Side-chain replacements in a minibinder against a fructose phosphotransferase

The target is protein-N(pi)-phosphohistidine--D-fructose phosphotransferase from Hyphomicrobiales.

Target sequence: MIGDKILVIAVTGCVSGVAHTYMAAEAIREICRKQGWRVQVETQGALGIENPLTPEVIETADVVVLAADVDLADLDRFAGRRIIRTDVRTPLRMPDRIARAVARVAHLQNGYVMDL

Starting binder sequence: SNDDDDPEYTVKFIIDIDGKIKIPVTLIERDTPGNEFDQIDEAVTKIVNQYKKLGKVKITDFRLYRNDDDQ

Folding the sequences together gives this model.
Amino acid sequence: MIGDKILVIAVTGCVSGVAHTYMAAEAIREICRKQGWRVQVETQGALGIENPLTPEVIETADVVVLAADVDLADLDRFAGRRIIRTDVRTPLRMPDRIARAVARVAHLQNGYVMDL
Amino acid sequence: SNDDDDPEYTVKFIIDIDGKIKIPVTLIERDTPGNEFDQIDEAVTKIVNQYKKLGKVKITDFRLYRNDDDQ
Repeated sequence: MIGDKILVIAVTGCVSGVAHTYMAAEAIREICRKQGWRVQVETQGALGIENPLTPEVIETADVVVLAADVDLADLDRFAGRRIIRTDVRTPLRMPDRIARAVARVAHLQNGYVMDL
Repeated sequence: SNDDDDPEYTVKFIIDIDGKIKIPVTLIERDTPGNEFDQIDEAVTKIVNQYKKLGKVKITDFRLYRNDDDQ
């Protein structure tokens, strides 16, 4: 059992350029660090898929954050999870909004989907 | 009447080519969250595109922080 800590997993994606995908990933990591949450982030950007989430981490995650301006690949692996959907820029512009959404969604029923 | 009033940022990352060649990059750009960092994105994209000719490119250790000119 993983004590009290929330495990967040995230996928970021933007194909209009390169850096937004990584900026969103770092923003999500910083949000989780400040909250004391564990985090792993996969990027699906102009350079392809990096740091792919493992089936093990997906199985144990409390919340999935999908921060993308594009259709993300392989979303079926998140079926039945608690999902927050947002654009790639919201973690940069409104980090507190992401933090509040994760805290709320983490305790809702499996399969709940929040659109930010 | 250009971007000279925007804050200055440092962007650091490593360009990884084929998992073998690691090239650290530091850029200095003026940008703003209100512009959603589009100037930084353009600068990073331009550099990355130059390296795509050498192999499969990845970015690691990406960091972005605002410079403080008054320190």

Every structure and binding effect described here is predicted by computer, not measured.

1. Binder Ile59, on a strand, rests against target Tyr22 and Leu47. If we swap in I59F, does the binder hold on any differently? Prediction: Yes, its hold weakens. Phe59 keeps these neighbors and also reaches target Val18, so the extra contact brings no net benefit. A rigid ring may fit here less well than a branched aliphatic chain. The starting design remains the baseline.

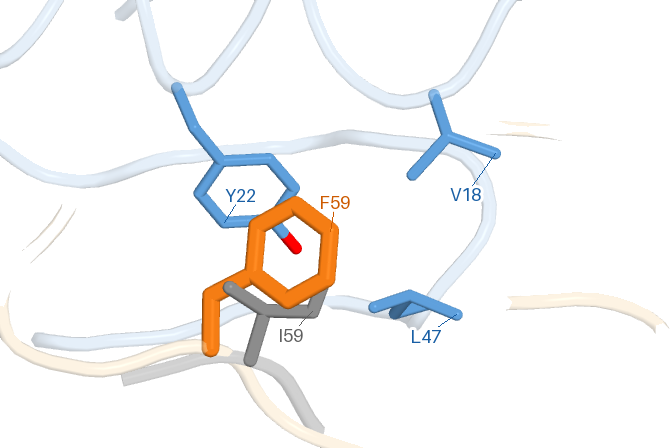
I59F beside target Val18, Tyr22 and Leu47, with the old side chain gray, the new one orange and target residues blue. Here and below, any dashes link polar atoms that lie close in one sampled model; some don't hold up in repeat predictions, and the text doesn't count them.

2. Binder Ile59 touches target Tyr22 and Leu47, while binder Phe62, in a loop, lies against target Ala19, Tyr22 and Met23. How does I59M/F62D look for binding? Prediction: Very poor; binding deteriorates sharply. The binder cannot be placed reliably on the target. Putting a carboxylate against a largely nonpolar surface is a plausible cause, though this design does not separate the replacements. Neither is kept.

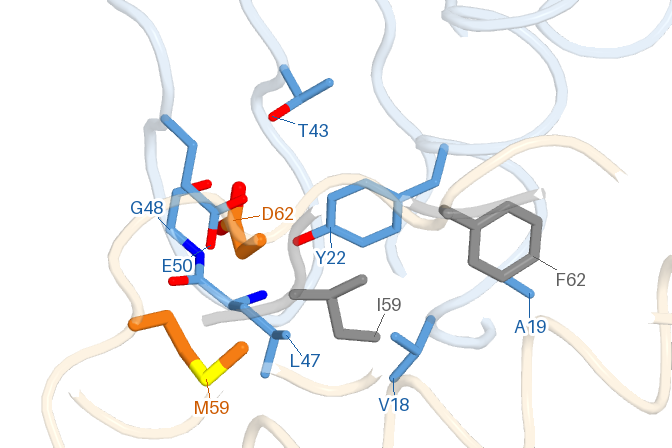
I59M/F62D laid onto the baseline pose, near target Ala19, Tyr22 and Leu47.

3. Binder loop residue Glu36 forms salt bridges with target Arg89 and Arg93 and a backbone hydrogen bond to target His20. Its neighbor Phe37 touches target Met23. Is E36S/F37M harmful or helpful to the complex? Prediction: Helpful. Ser36 keeps the backbone bond and lies against the arginines without the salt bridges, while Met37 touches target Met23 and Leu92. A negative charge at position 36 therefore seems dispensable, but the gain cannot be assigned to either replacement alone. This design becomes the baseline.

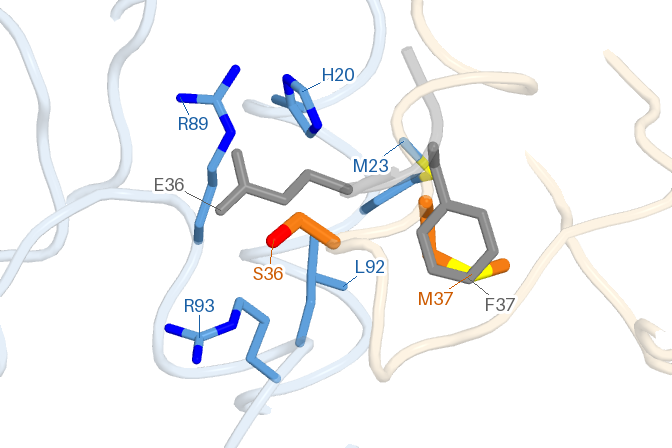
E36S/F37M with target His20, Met23, Arg89, Leu92 and Arg93.

4. Asp38, on the binder's helix, hydrogen-bonds to target His20 and forms a salt bridge with target Arg89. If D38E were the only difference from the baseline, would binding remain the same? Prediction: No, it would decrease greatly. Glu38 keeps the salt bridge but loses the His20 bond, and binder Ser36 loses its contacts. New links from binder Arg63 to target Glu26 and from binder Arg66 to the backbone of target Leu92 do not compensate. The extra methylene probably shifts this part of the interface. Asp38 stays.

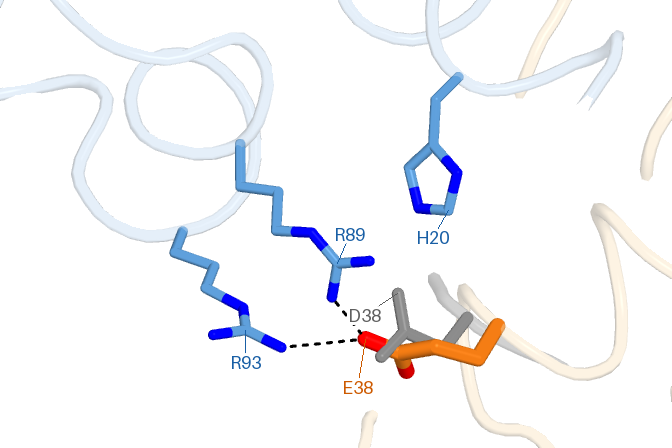
D38E with target His20, Arg89 and Arg93.

5. Binder helix residue Asp41 nestles against target Gly17, Ala19 and His20, hydrogen-bonding to the target backbone at Val18, Ala19 and His20 and to the His20 side chain. Binder Lys58, on a strand, only grazes target Leu47 and Glu50. Is D41L/K58Y a gain-of-affinity change? Prediction: No, it greatly reduces affinity. No dependable bound arrangement emerges. Leucine's side chain cannot accept hydrogen bonds, which makes D41L the likelier cause, although K58Y may contribute. The baseline stands.

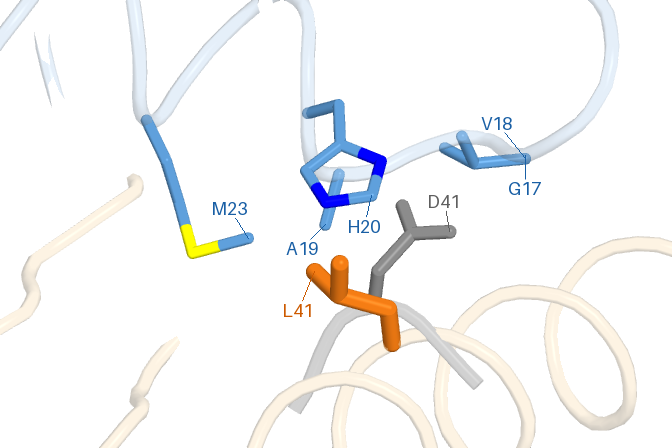
D41L laid onto the baseline pose, with target Gly17, Val18, Ala19, His20 and Met23.

6. Binder Lys58 sits at the fringe near target Leu47 and Glu50, whereas binder Phe62 covers target Ala19, Tyr22 and Met23. Evaluate K58L/F62Y: better binder, worse binder, or equivalent? Prediction: A much worse binder. Its position on the target is uncertain. The added hydroxyl of Tyr62 may lack room or a polar partner, but an effect of K58L cannot be excluded. Both replacements are dropped.

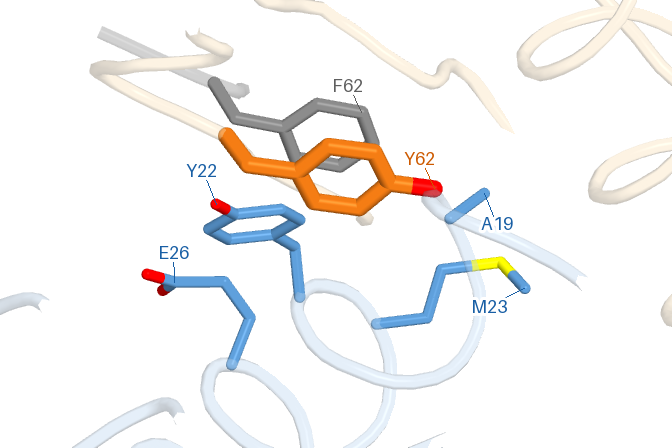
F62Y with target Ala19, Tyr22, Met23 and Glu26.

7. Binder Met37 touches target Met23 and Leu92, and binder helix residue Val48 touches target Val18 and Leu47. If we swap in M37F/V48I, does the binder hold on any differently? Prediction: Not really; about the same as before. Both new side chains keep the same partners, suggesting that these hydrophobic exchanges are tolerated together. Elsewhere, binder Asn35 gains contact with target Arg93, binder Ser36 leaves the target arginines, and binder Asp38 loses its bond to target His20. The baseline keeps Met37 and Val48.

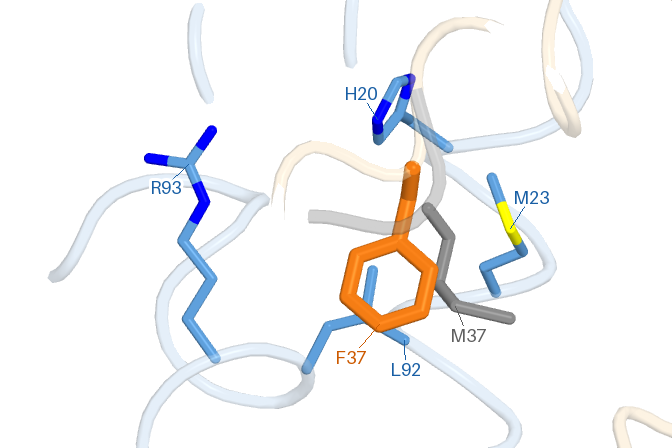
M37F with target His20, Met23, Leu92 and Arg93.

8. Binder Ile59 offers a wholly nonpolar side chain to target Tyr22 and Leu47. How does I59Q look for binding? Prediction: Very poor; binding falls steeply. The modelled complex is too uncertain to show new contacts. Glutamine's amide would probably give up water here without finding good hydrogen-bond partners in return. Ile59 stays.

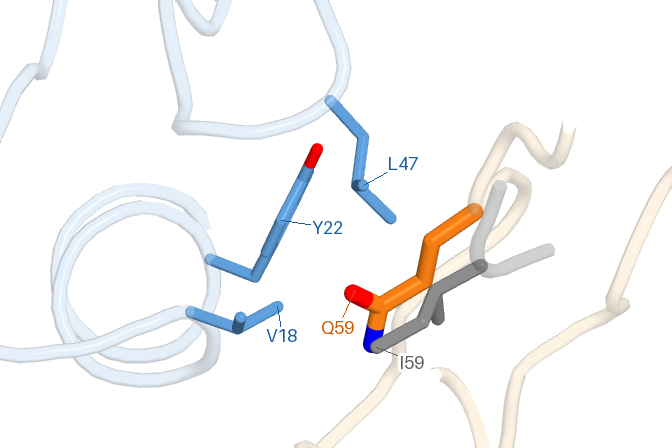
I59Q with target Val18, Tyr22 and Leu47.

9. Binder Leu64, on a strand, leans on target Met23. Is L64F harmful or helpful to the complex? Prediction: Helpful. Phe64 keeps that contact and extends to target Glu26. The broader ring likely covers more of the target helix, and aromatic rings often sit favorably against methionine. L64F joins E36S/F37M in the baseline.

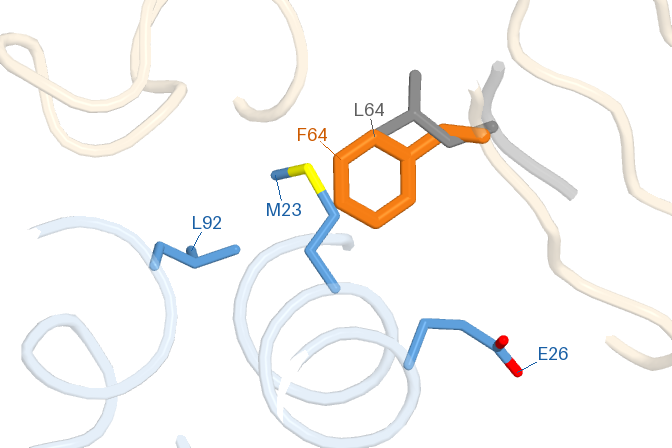
L64F with target Met23, Glu26 and Leu92.

10. Binder helix residue Ile40 also touches target Met23. If I40T were the only difference from the baseline, would binding remain the same? Prediction: Yes, it would stay about the same. Thr40 still reaches Met23. Threonine is smaller and more polar but shares isoleucine's branching near the backbone, which may be enough for this contact. The baseline retains Ile40.

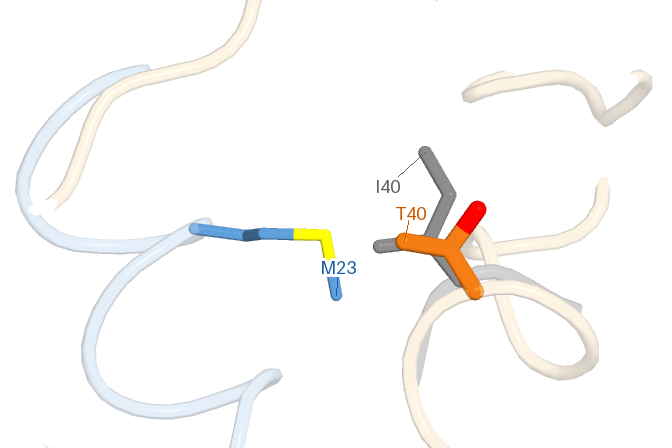
I40T with target Met23.

11. Binder Ser36 bonds through its backbone to target His20 and lies against target Arg89 and Arg93. Binder Val48 meets target Val18 and Leu47. Is S36H/V48Y a gain-of-affinity change? Prediction: No, affinity drops sharply. His36 loses only the Arg93 contact, Tyr48 keeps valine's partners, and binder Phe64 gains target Leu92. These modest shifts do not explain so large a loss, though either bulkier side chain might crowd its site. Neither is carried forward.

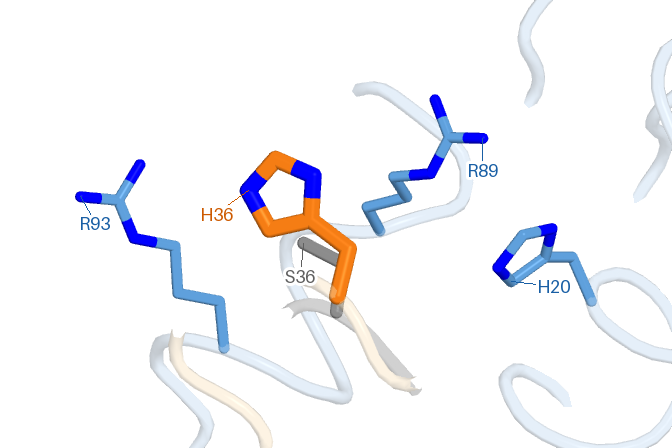
S36H with target His20, Arg89 and Arg93.

12. Binder Phe64 spans target Met23 and Glu26. Evaluate F64M: better binder, worse binder, or equivalent? Prediction: A worse binder. Met64 touches only Met23, and binder Met37 loses target Leu92, although binder Ile59 gains target Val18. Leucine and methionine both miss Glu26 and both trail phenylalanine, suggesting that the ring's shape matters beyond its hydrophobicity. Phe64 stays.

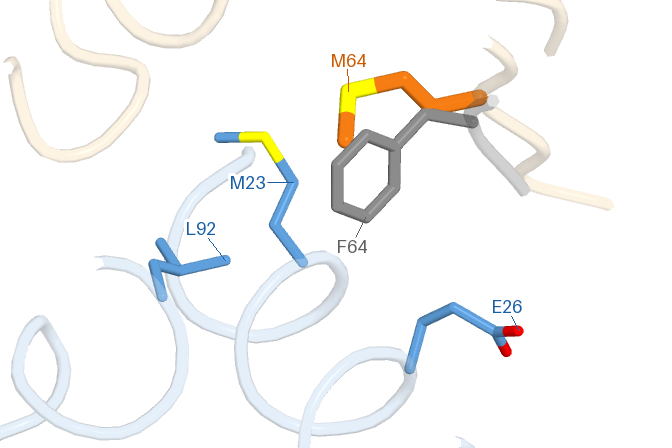
F64M with target Met23, Glu26 and Leu92.

13. Binder helix residue Val44 sits against target Ala19. If we swap in V44L, does the binder hold on any differently? Prediction: Yes, it loses much of its hold. Leu44 adds target Val18 and binder Phe64 reaches target Leu92, but binder Phe62 parts from target Ala19 and binder Ser36 from the target arginines. The longer side chain may act as a wedge in a closely fitted spot. Val44 stays.

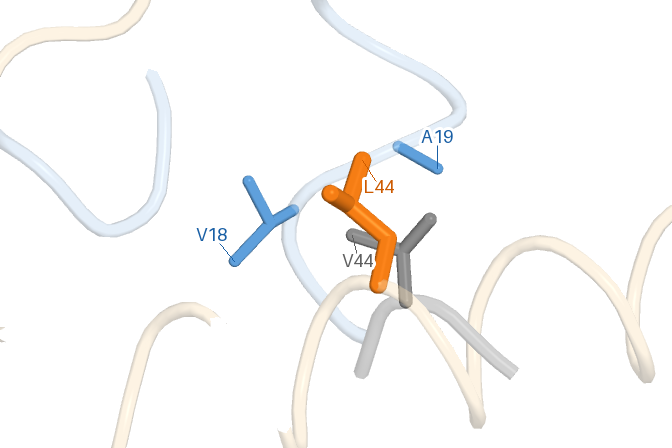
V44L with target Val18 and Ala19.

14. On the binder's strands, Ile59 contacts target Tyr22 and Leu47, and Phe64 contacts target Met23 and Glu26. How does I59S/F64N look for binding? Prediction: Very poor; binding deteriorates severely. No trustworthy placement is found. Both replacements trade a hydrophobic side chain for a smaller polar one, probably removing useful nonpolar surface, but their separate shares are unknown. The baseline is unchanged.

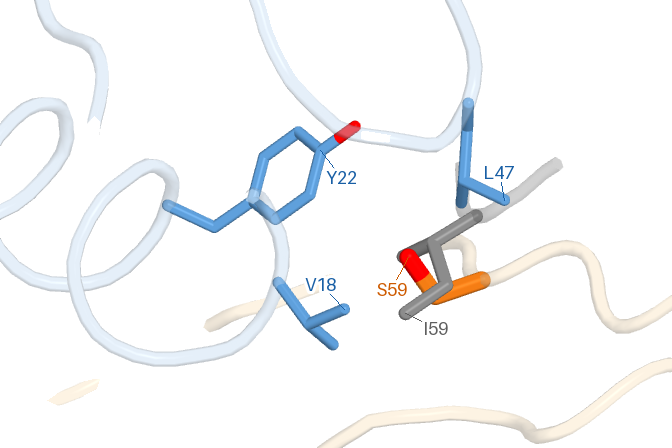
I59S with target Val18, Tyr22 and Leu47.

15. The ring of binder Phe62 lies across target Ala19, Tyr22 and Met23. Is F62D alone harmful or helpful to the complex? Prediction: Very harmful. The binder has no well-defined bound position. Aspartate likely fails to fill the ring's space and is costly to bury. This replacement could by itself account for the result of design 2, leaving the effect of I59M unresolved. Phe62 stays.

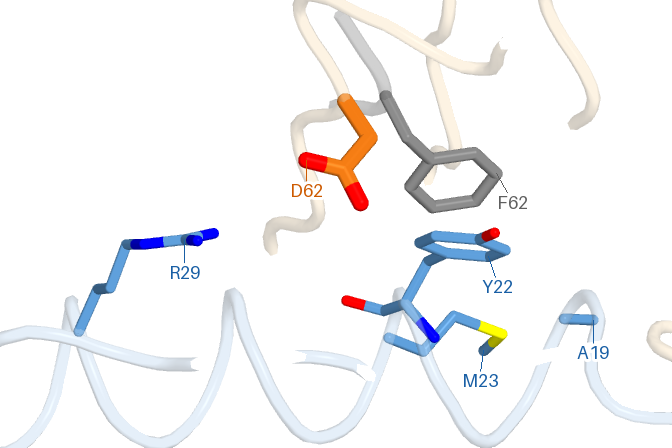
F62D with target Ala19, Tyr22, Met23 and Arg29.

16. Binder Asp38 links target His20 and Arg89 through its carboxylate. If D38P were the only difference from the baseline, would binding remain the same? Prediction: No, it would decrease. Pro38 touches His20 but makes neither polar interaction, and binder Ser36 loses its contacts. The binder appears to settle differently, with its Pro7, Tyr9 and Asp31 meeting target Arg93, Met23 and His20, respectively. Together with D38E, this suggests that aspartate's particular geometry helps seat the neighboring loop. Asp38 is retained.

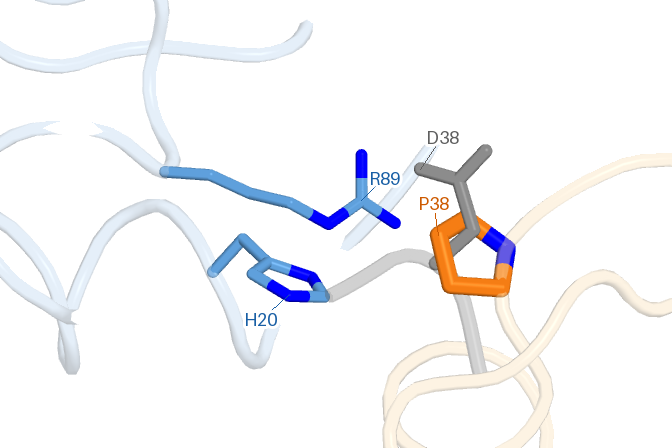
D38P with target His20 and Arg89, the baseline binder laid onto the new pose.

17. Binder Ile59 fits against the ring of target Tyr22 and the side chain of target Leu47. Is I59K a gain-of-affinity replacement? Prediction: No, it reduces affinity greatly. The complex cannot be modelled with confidence. Despite lysine's hydrocarbon stem, its charged tip probably suits this nonpolar patch poorly, much like glutamine's amide. Ile59 stays.

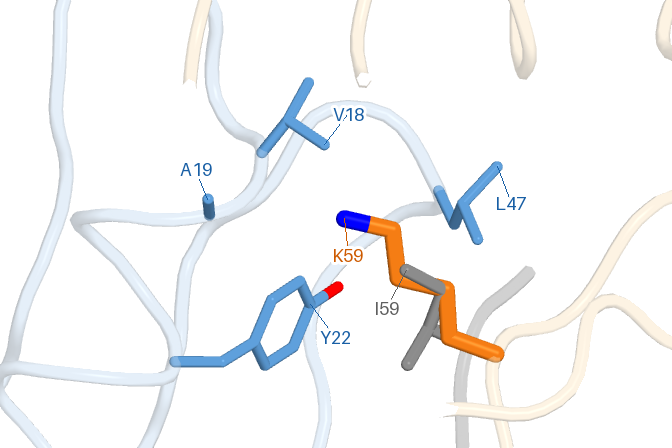
I59K with target Val18, Ala19, Tyr22 and Leu47.

The best design overall is design 9, which carries E36S/F37M/L64F and is predicted to bind far better than the starting binder, with a confidently modelled interface.

Final binder sequence: SNDDDDPEYTVKFIIDIDGKIKIPVTLIERDTPGNSMDQIDEAVTKIVNQYKKLGKVKITDFRFYRNDDDQ

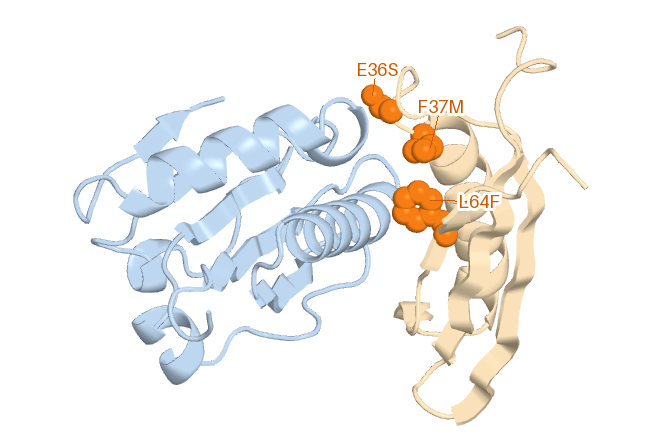
The whole final complex, with the target pale blue, the binder pale orange and the E36S/F37M/L64F side chains as orange spheres.

The predictions favor a binder that covers the target's Val18, Ala19, Tyr22, Met23 and Leu47 with closely fitted hydrophobic side chains. On the binder, that means isoleucine at 59, phenylalanine at 62 and 64, and a compact valine at 44. They also favor short acidic side chains beside this patch: binder Asp38 for target His20 and Arg89, and probably binder Asp41 for the target backbone from Val18 to His20, although Asp41 is only changed alongside another residue. Binder Thr45 also bonds to that backbone but is untested.

Binder Ser36 and Met37 are favored as a pair, and there is some latitude nearby, since I40T and the combined M37F/V48I leave predicted binding about level. The predictions argue against polar, charged or aromatic replacements at 59, a negative charge at 62, a longer side chain at 38 or 44, proline at 38, and giving up the ring at 64. S36H/V48Y and K58L/F62Y are disfavored as combinations, with the responsible replacement in each unresolved.